Designing a minibinder against a Streptococcus recombinase

The target is a recombinase from Streptococcus, possibly a single domain of the protein. Its sequence: MAKVDKEKQKETDAKAAVLQAELLKEDQALLDMEQQHKKDQTALDERINDLEERHFKLRTLYEEFGGLAYSPSYPDGEGVQEFRRLLEEYAGVTANEYLYQRQILGDEEVDLTDSYQKEHRKQEDKIESLYAQKIALYREEEEEN

The binder is a 67-residue minibinder that starts as: SSEEIDKLIEELEELIEEMDPDSPEGIISQVMLEALKLFRDGPKASSEEWAELEKRSAKVAAKVKSR

The site is mostly helical, spanning target residues D50 to L68 and V80 to Q101, with a loop between them that carries Y74, E78 and G79. None of these binders has been made or assayed; all structures and binding effects are computed. Each mutant is compared with the reference, the best design so far. The first reference is the starting design, which the model cannot place reliably on the target.

What does A35→L do in the binder's second helix?

Prediction: The mutant ranks lower and is dropped. Neither version has a dependable pose, so contacts cannot explain the result.

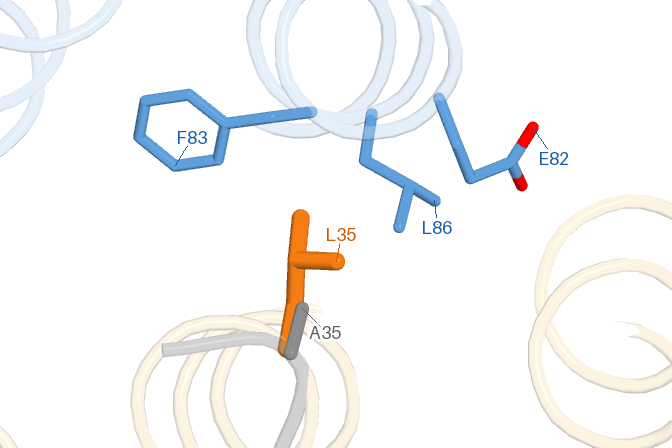
A35→L near target E82, F83 and L86, with the old binder overlaid on the new pose; close-ups show the old side chain in gray, the new in orange and target residues in blue. Throughout, dashed lines are the polar contacts of just the one model drawn; the discussion ignores those that don't recur across predictions.

How does I5→F, in the first helix, fare?

Prediction: It ranks far higher and becomes the reference. The binder now has a well-defined pose, with F5 lying against target V93 and E97. The broad ring may anchor this end of the helix by covering the valine and the glutamate's hydrocarbon stem.

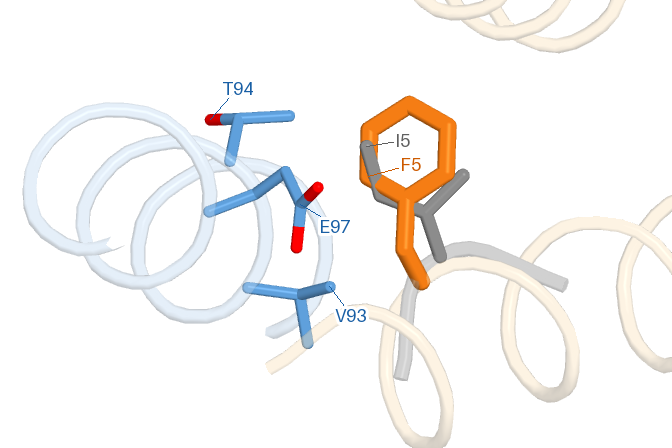
I5→F with target V93, T94 and E97.

What follows from P24→D at the start of the second helix?

Prediction: The replacement is expected to impair binding and is set aside. Proline rests against target Y74, whereas aspartate only grazes it. Losing that ring-to-ring contact may be costly in this background.

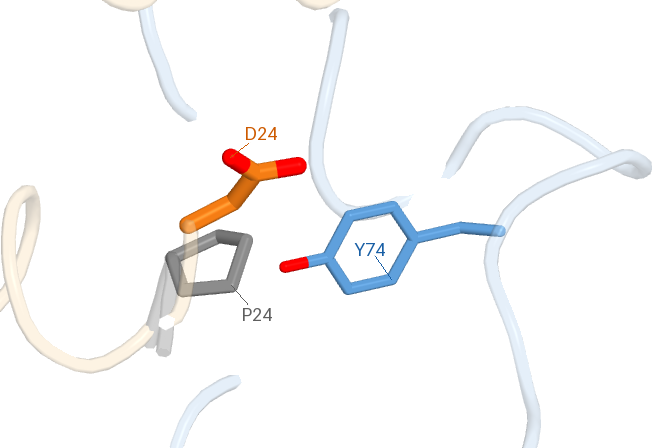
P24→D with target Y74.

What about P43→G with A45→S, in the loop between the second and third helices?

Prediction: The pair ranks far lower. Binder P43 sits against target D50, which glycine hardly reaches, and neither residue at 45 makes a lasting contact. Binder V64 also leaves target L68. Glycine may loosen the loop, but this mutant cannot separate the two replacements.

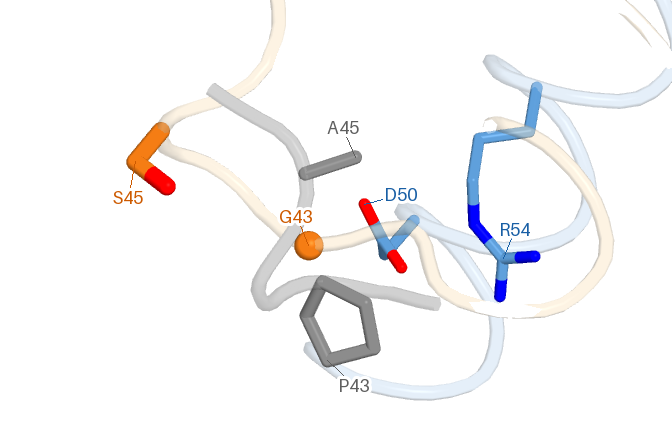
P43→G and A45→S with target D50 and R54.

How do E25→L in the second helix and A61→L in the third affect the design?

Prediction: They greatly impair modelled binding, and the pose becomes uncertain. In the reference, E25 hydrogen-bonds to target Y74 through side chain and backbone and touches F83, while A61 meets target L68. Leucine cannot form the side-chain bond at 25 and may crowd position 61; either could matter.

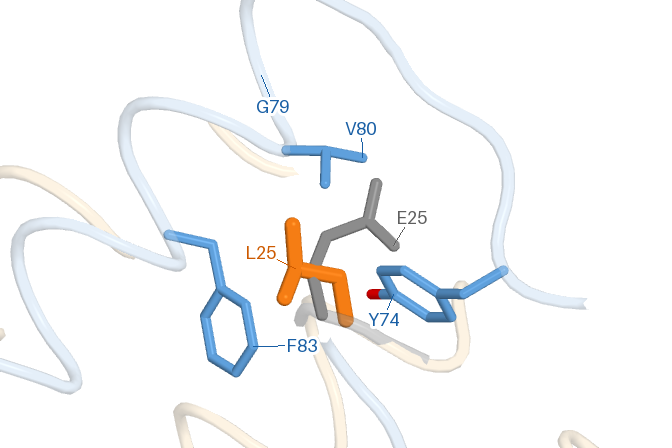
E25→L with target Y74, G79, V80 and F83, the mutant overlaid on the earlier design's pose.

What happens when P24→D and A45→S come together?

Prediction: The mutant ranks higher and is the new reference. D24 gives up proline's contact with target Y74, and S45 just brushes target R54. Elsewhere, binder L12 gains target E89, and I16 and S29 gain target L86, while S2 loses its hydrogen bonds to E97 and L8 leaves E89. Since P24→D alone ranked lower, the benefit seems to need the serine, perhaps through a shift in how the binder sits.

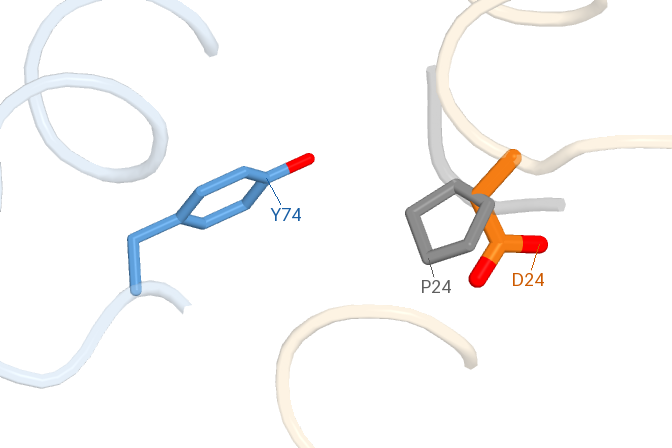
P24→D with target Y74.

What does the loop replacement P43→G do on its own?

Prediction: It ranks far lower. Both residues only skim target D50 and R54, so local contacts explain little, but the contacts just gained by binder L12, I16 and S29 disappear. Both mutants with G43 fare badly, suggesting that proline's rigid backbone holds the helices in register.

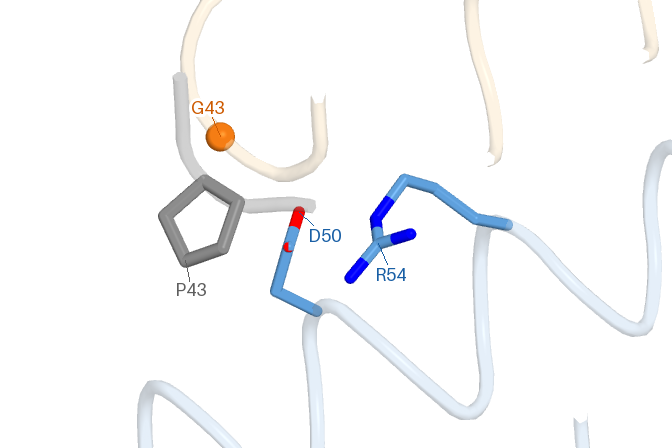
P43→G with target D50 and R54.

What comes of L15→F in the first helix with V31→I in the second?

Prediction: The pair is expected to improve binding and is carried forward as the reference. L15 touched target E82, R85 and L86; F15 trades R85 for G79 and F83. I31 reaches target F65, with which valine had no stable contact. Binder S2 regains its bonds to target E97, though I16 and M19 lose contacts. Both larger side chains plausibly fill hydrophobic space, and neither can take sole credit.

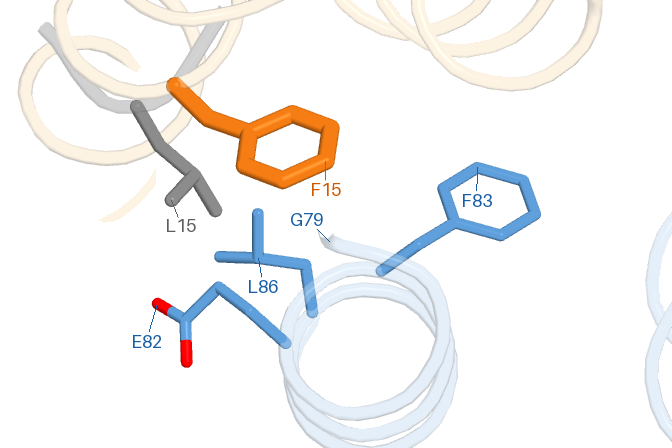
L15→F with target G79, E82, F83 and L86, the old binder overlaid on the new pose.

How does E25→A fare alongside W50→F in the third helix?

Prediction: This mutant ranks lower. A25 keeps a backbone hydrogen bond to target Y74 and contact with F83, but loses glutamate's side-chain bond and its contact with V80. W50 lay along target R54 and K57; F50 shifts to K57, L58 and L61. The salt bridge from binder E54 to K57 also breaks. Either smaller side chain could be responsible.

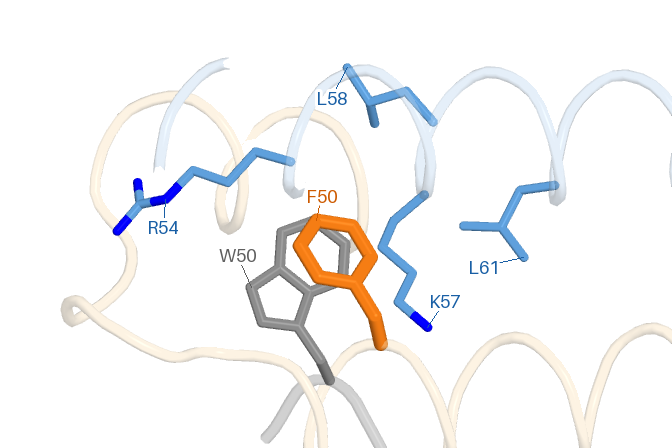
W50→F with target R54, K57, L58 and L61.

What is the effect of L36→W in the second helix with S57→V in the third?

Prediction: Modelled binding is much worse. W36 keeps leucine's contacts with target L58 and Y90 and adds hydrogen bonds to Y90 and T94. V57 adds target L61 to serine's contact with F65. However, binder S2, L12 and F39 lose interactions with target E97, L86 and Q101, respectively. The extra bulk may displace the binder.

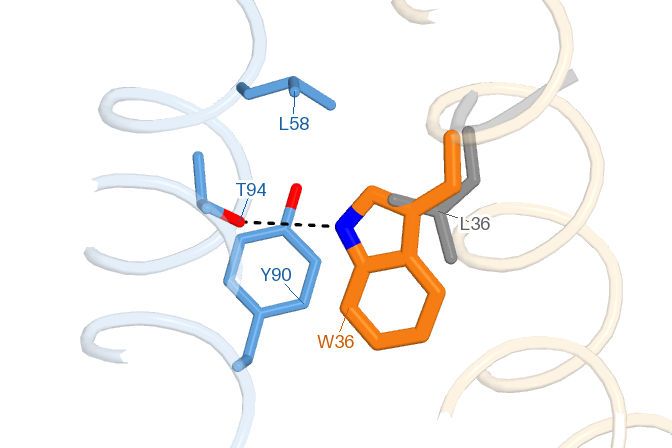
L36→W with target L58, Y90 and T94.

What does I28→Q change in the second helix?

Prediction: The rank is about the same, and the reference stays. Glutamine touches target F65 and F83 just as isoleucine does. Its methylene groups may supply enough nonpolar surface for these rings.

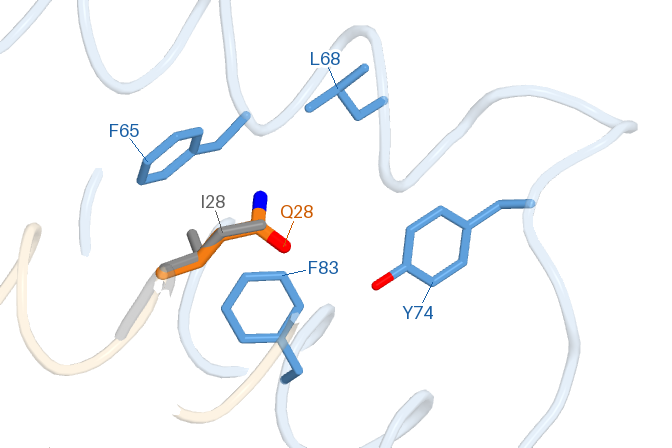
I28→Q with target F65, L68, Y74 and F83.

What about M19→Q, in the loop after the first helix, with F39→I in the second helix?

Prediction: Together they rank lower. M19 only grazed target E78 and G79, and Q19 has no persistent partner. F39 touched target L51, R54, H55, L58 and Q101, with a backbone hydrogen bond to R54; isoleucine retains only packing against R54 and L58. That smaller footprint may contribute, though the replacements are not separated.

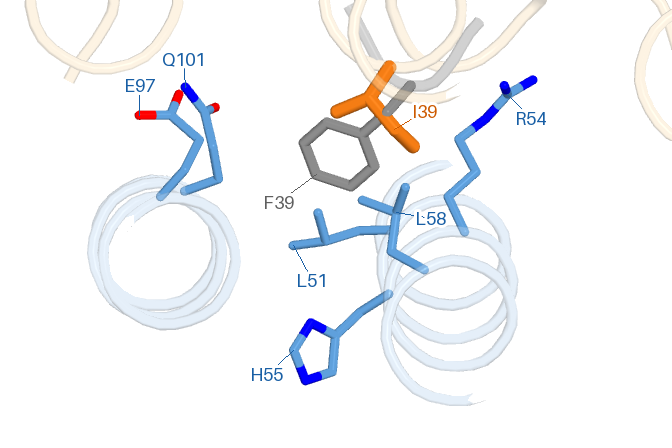
F39→I with target L51, R54, H55, L58, E97 and Q101.

How does the third helix respond to S57→Y?

Prediction: The replacement is expected to impair binding. Serine touches target F65; tyrosine also reaches E64 and L68 and hydrogen-bonds to the E64 backbone. Yet binder V60 loses target F65, and F15 loses G79. As with valine here, a larger residue may disturb the surrounding fit.

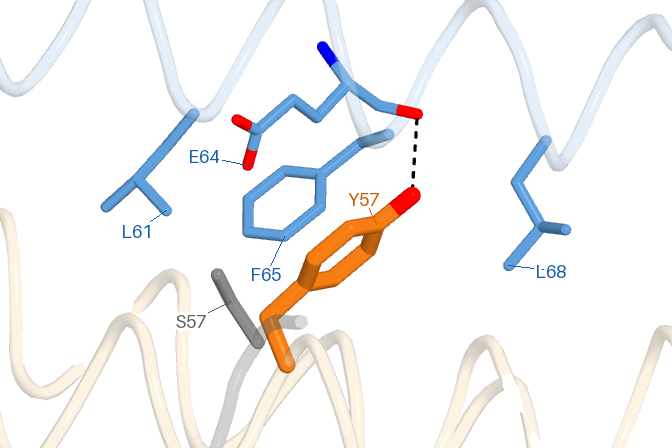
S57→Y with target L61, E64, F65 and L68.

What results from M32→L in the second helix and G42→L in the following loop?

Prediction: The rank hardly moves, and neither is kept. M32 touches target F65, L87 and Y90, while the shorter leucine keeps only Y90. Position 42 stays at the fringe, near target R54. A new hydrogen bond from binder S45 to target E53 may offset the lost packing.

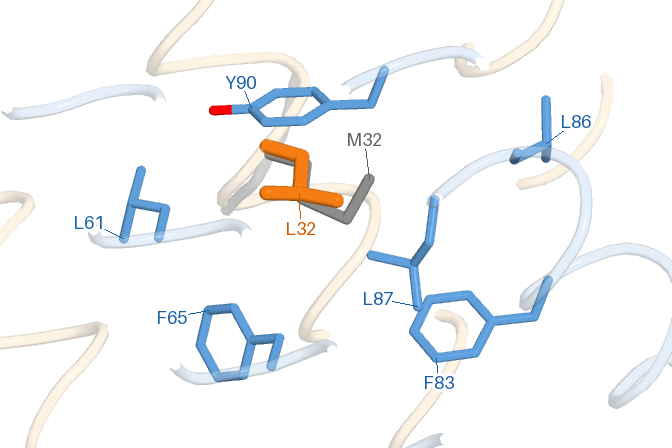
M32→L with target L61, F65, F83, L86, L87 and Y90.

What does E25→Y do in the second helix?

Prediction: It ranks lower. Tyrosine still lies against target Y74, V80 and F83, but the hydrogen bond to Y74 is gone. Every mutant replacing E25 ranks lower, and this one isolates the position, suggesting that packing cannot substitute for the carboxylate's bond.

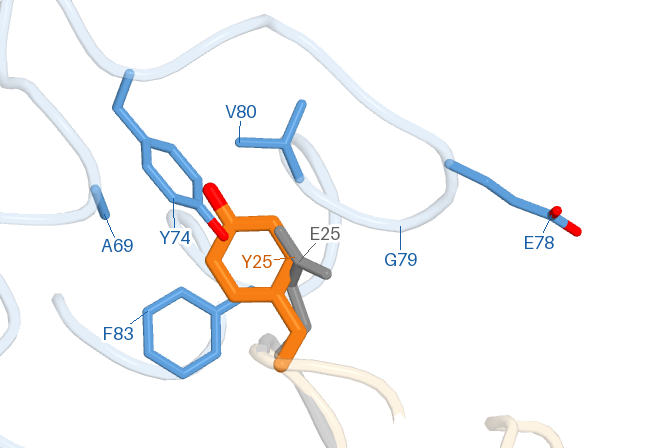
E25→Y with target A69, Y74, E78, G79, V80 and F83.

How does L8→A in the first helix combine with F39→E in the second?

Prediction: The mutant is roughly level with the reference and is not adopted. A8 keeps leucine's contacts with target E89 and V93 but loses Y90. E39 gives up most of the ring's contacts, keeping target L58 and forming a salt bridge with R54. That charge pairing, unavailable to isoleucine, may compensate.

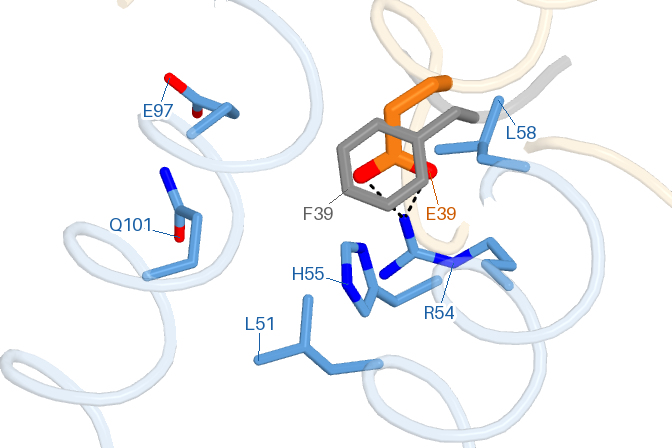
F39→E with target L51, R54, H55, L58, E97 and Q101.

What is the outcome of E11→Y in the first helix?

Prediction: Modelled binding is essentially unchanged, so E11 stays. Glutamate forms a salt bridge with target R85 but sits near the like-charged E89. Tyrosine removes both interactions and leans on target L86, so gains and losses may cancel.

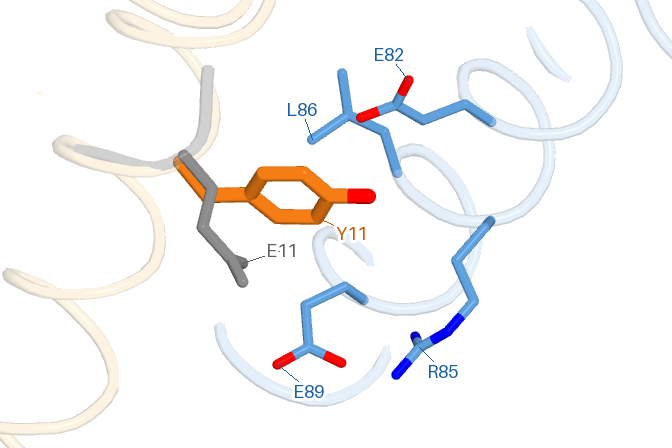
E11→Y with target E82, R85, L86 and E89.

What happens with S1→H at the binder's N-terminus and L36→Y in the second helix?

Prediction: The pair ranks lower. S1 only brushed target N96 and E97, whereas histidine contacts E97 and hydrogen-bonds to it. Y36 adds target T94 to leucine's contacts with L58 and Y90, but binder L12 leaves target L86. The same loss accompanied W36, hinting that rings are too bulky here, although neither was tried alone.

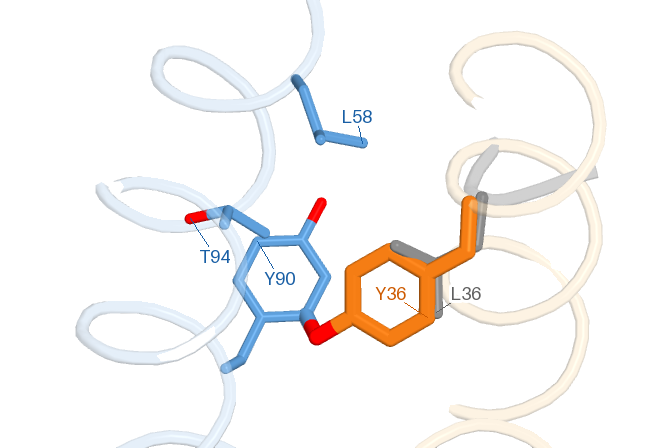
L36→Y with target L58, Y90 and T94.

What follows from F15→L in the first helix with E54→R in the third?

Prediction: The mutant ranks far lower. L15 keeps target L86 but loses the ring's contacts with G79, E82 and F83. Binder E54 formed a salt bridge with target K57; arginine finds no stable partner and may be repelled by the lysine. Both changes could contribute.

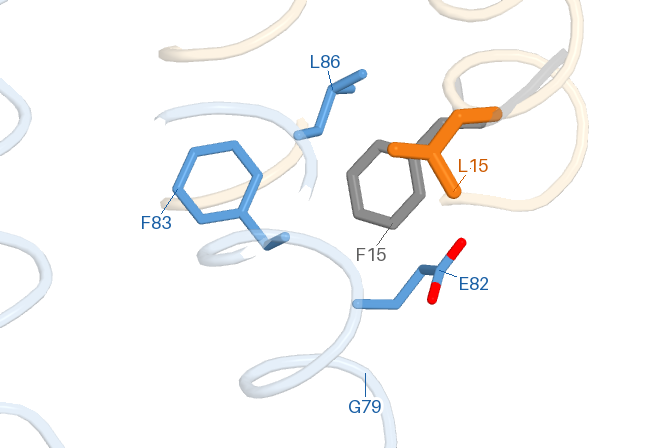
F15→L with target G79, E82, F83 and L86.

The best design overall carries I5→F, L15→F, P24→D, V31→I and A45→S. It ranks far above the start and has a confidently predicted interface. Its sequence: SSEEFDKLIEELEEFIEEMDPDSDEGIISQIMLEALKLFRDGPKSSSEEWAELEKRSAKVAAKVKSR

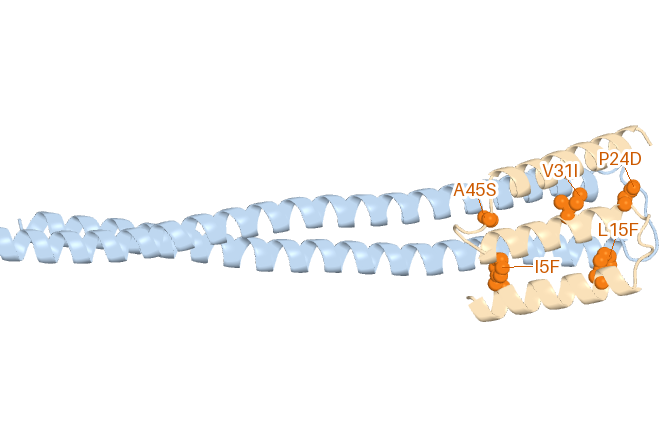
The final complex, with the target in pale blue, the binder in pale orange and side chains that differ from the start as orange spheres.

The predictions favor a hydrophobic binder face supported by a few well-placed polar groups. On the first helix, they favor phenylalanine at 5 against target V93 and E97 and, on evidence from paired replacements, at 15 against G79, E82, F83 and L86. On the second, they favor E25 bonded to target Y74, with I31 against F65 and L36 against L58 and Y90. On the third, the favored design keeps W50 along target R54 and K57, an acidic residue at 54 opposite K57, and a small serine at 57. Proline is preferred at 43, and D24 is favored only with S45.

Binder positions 11 and 28 are more tolerant, as are 8, 32, 39 and 42 in certain pairings. The predictions argue against glycine at 43, removing the carboxylate at 25 and tyrosine at 57, and less directly against large rings at 36 or a positive charge at 54. Added local contacts do not reliably help when the rest of the modelled interface shifts to accommodate them.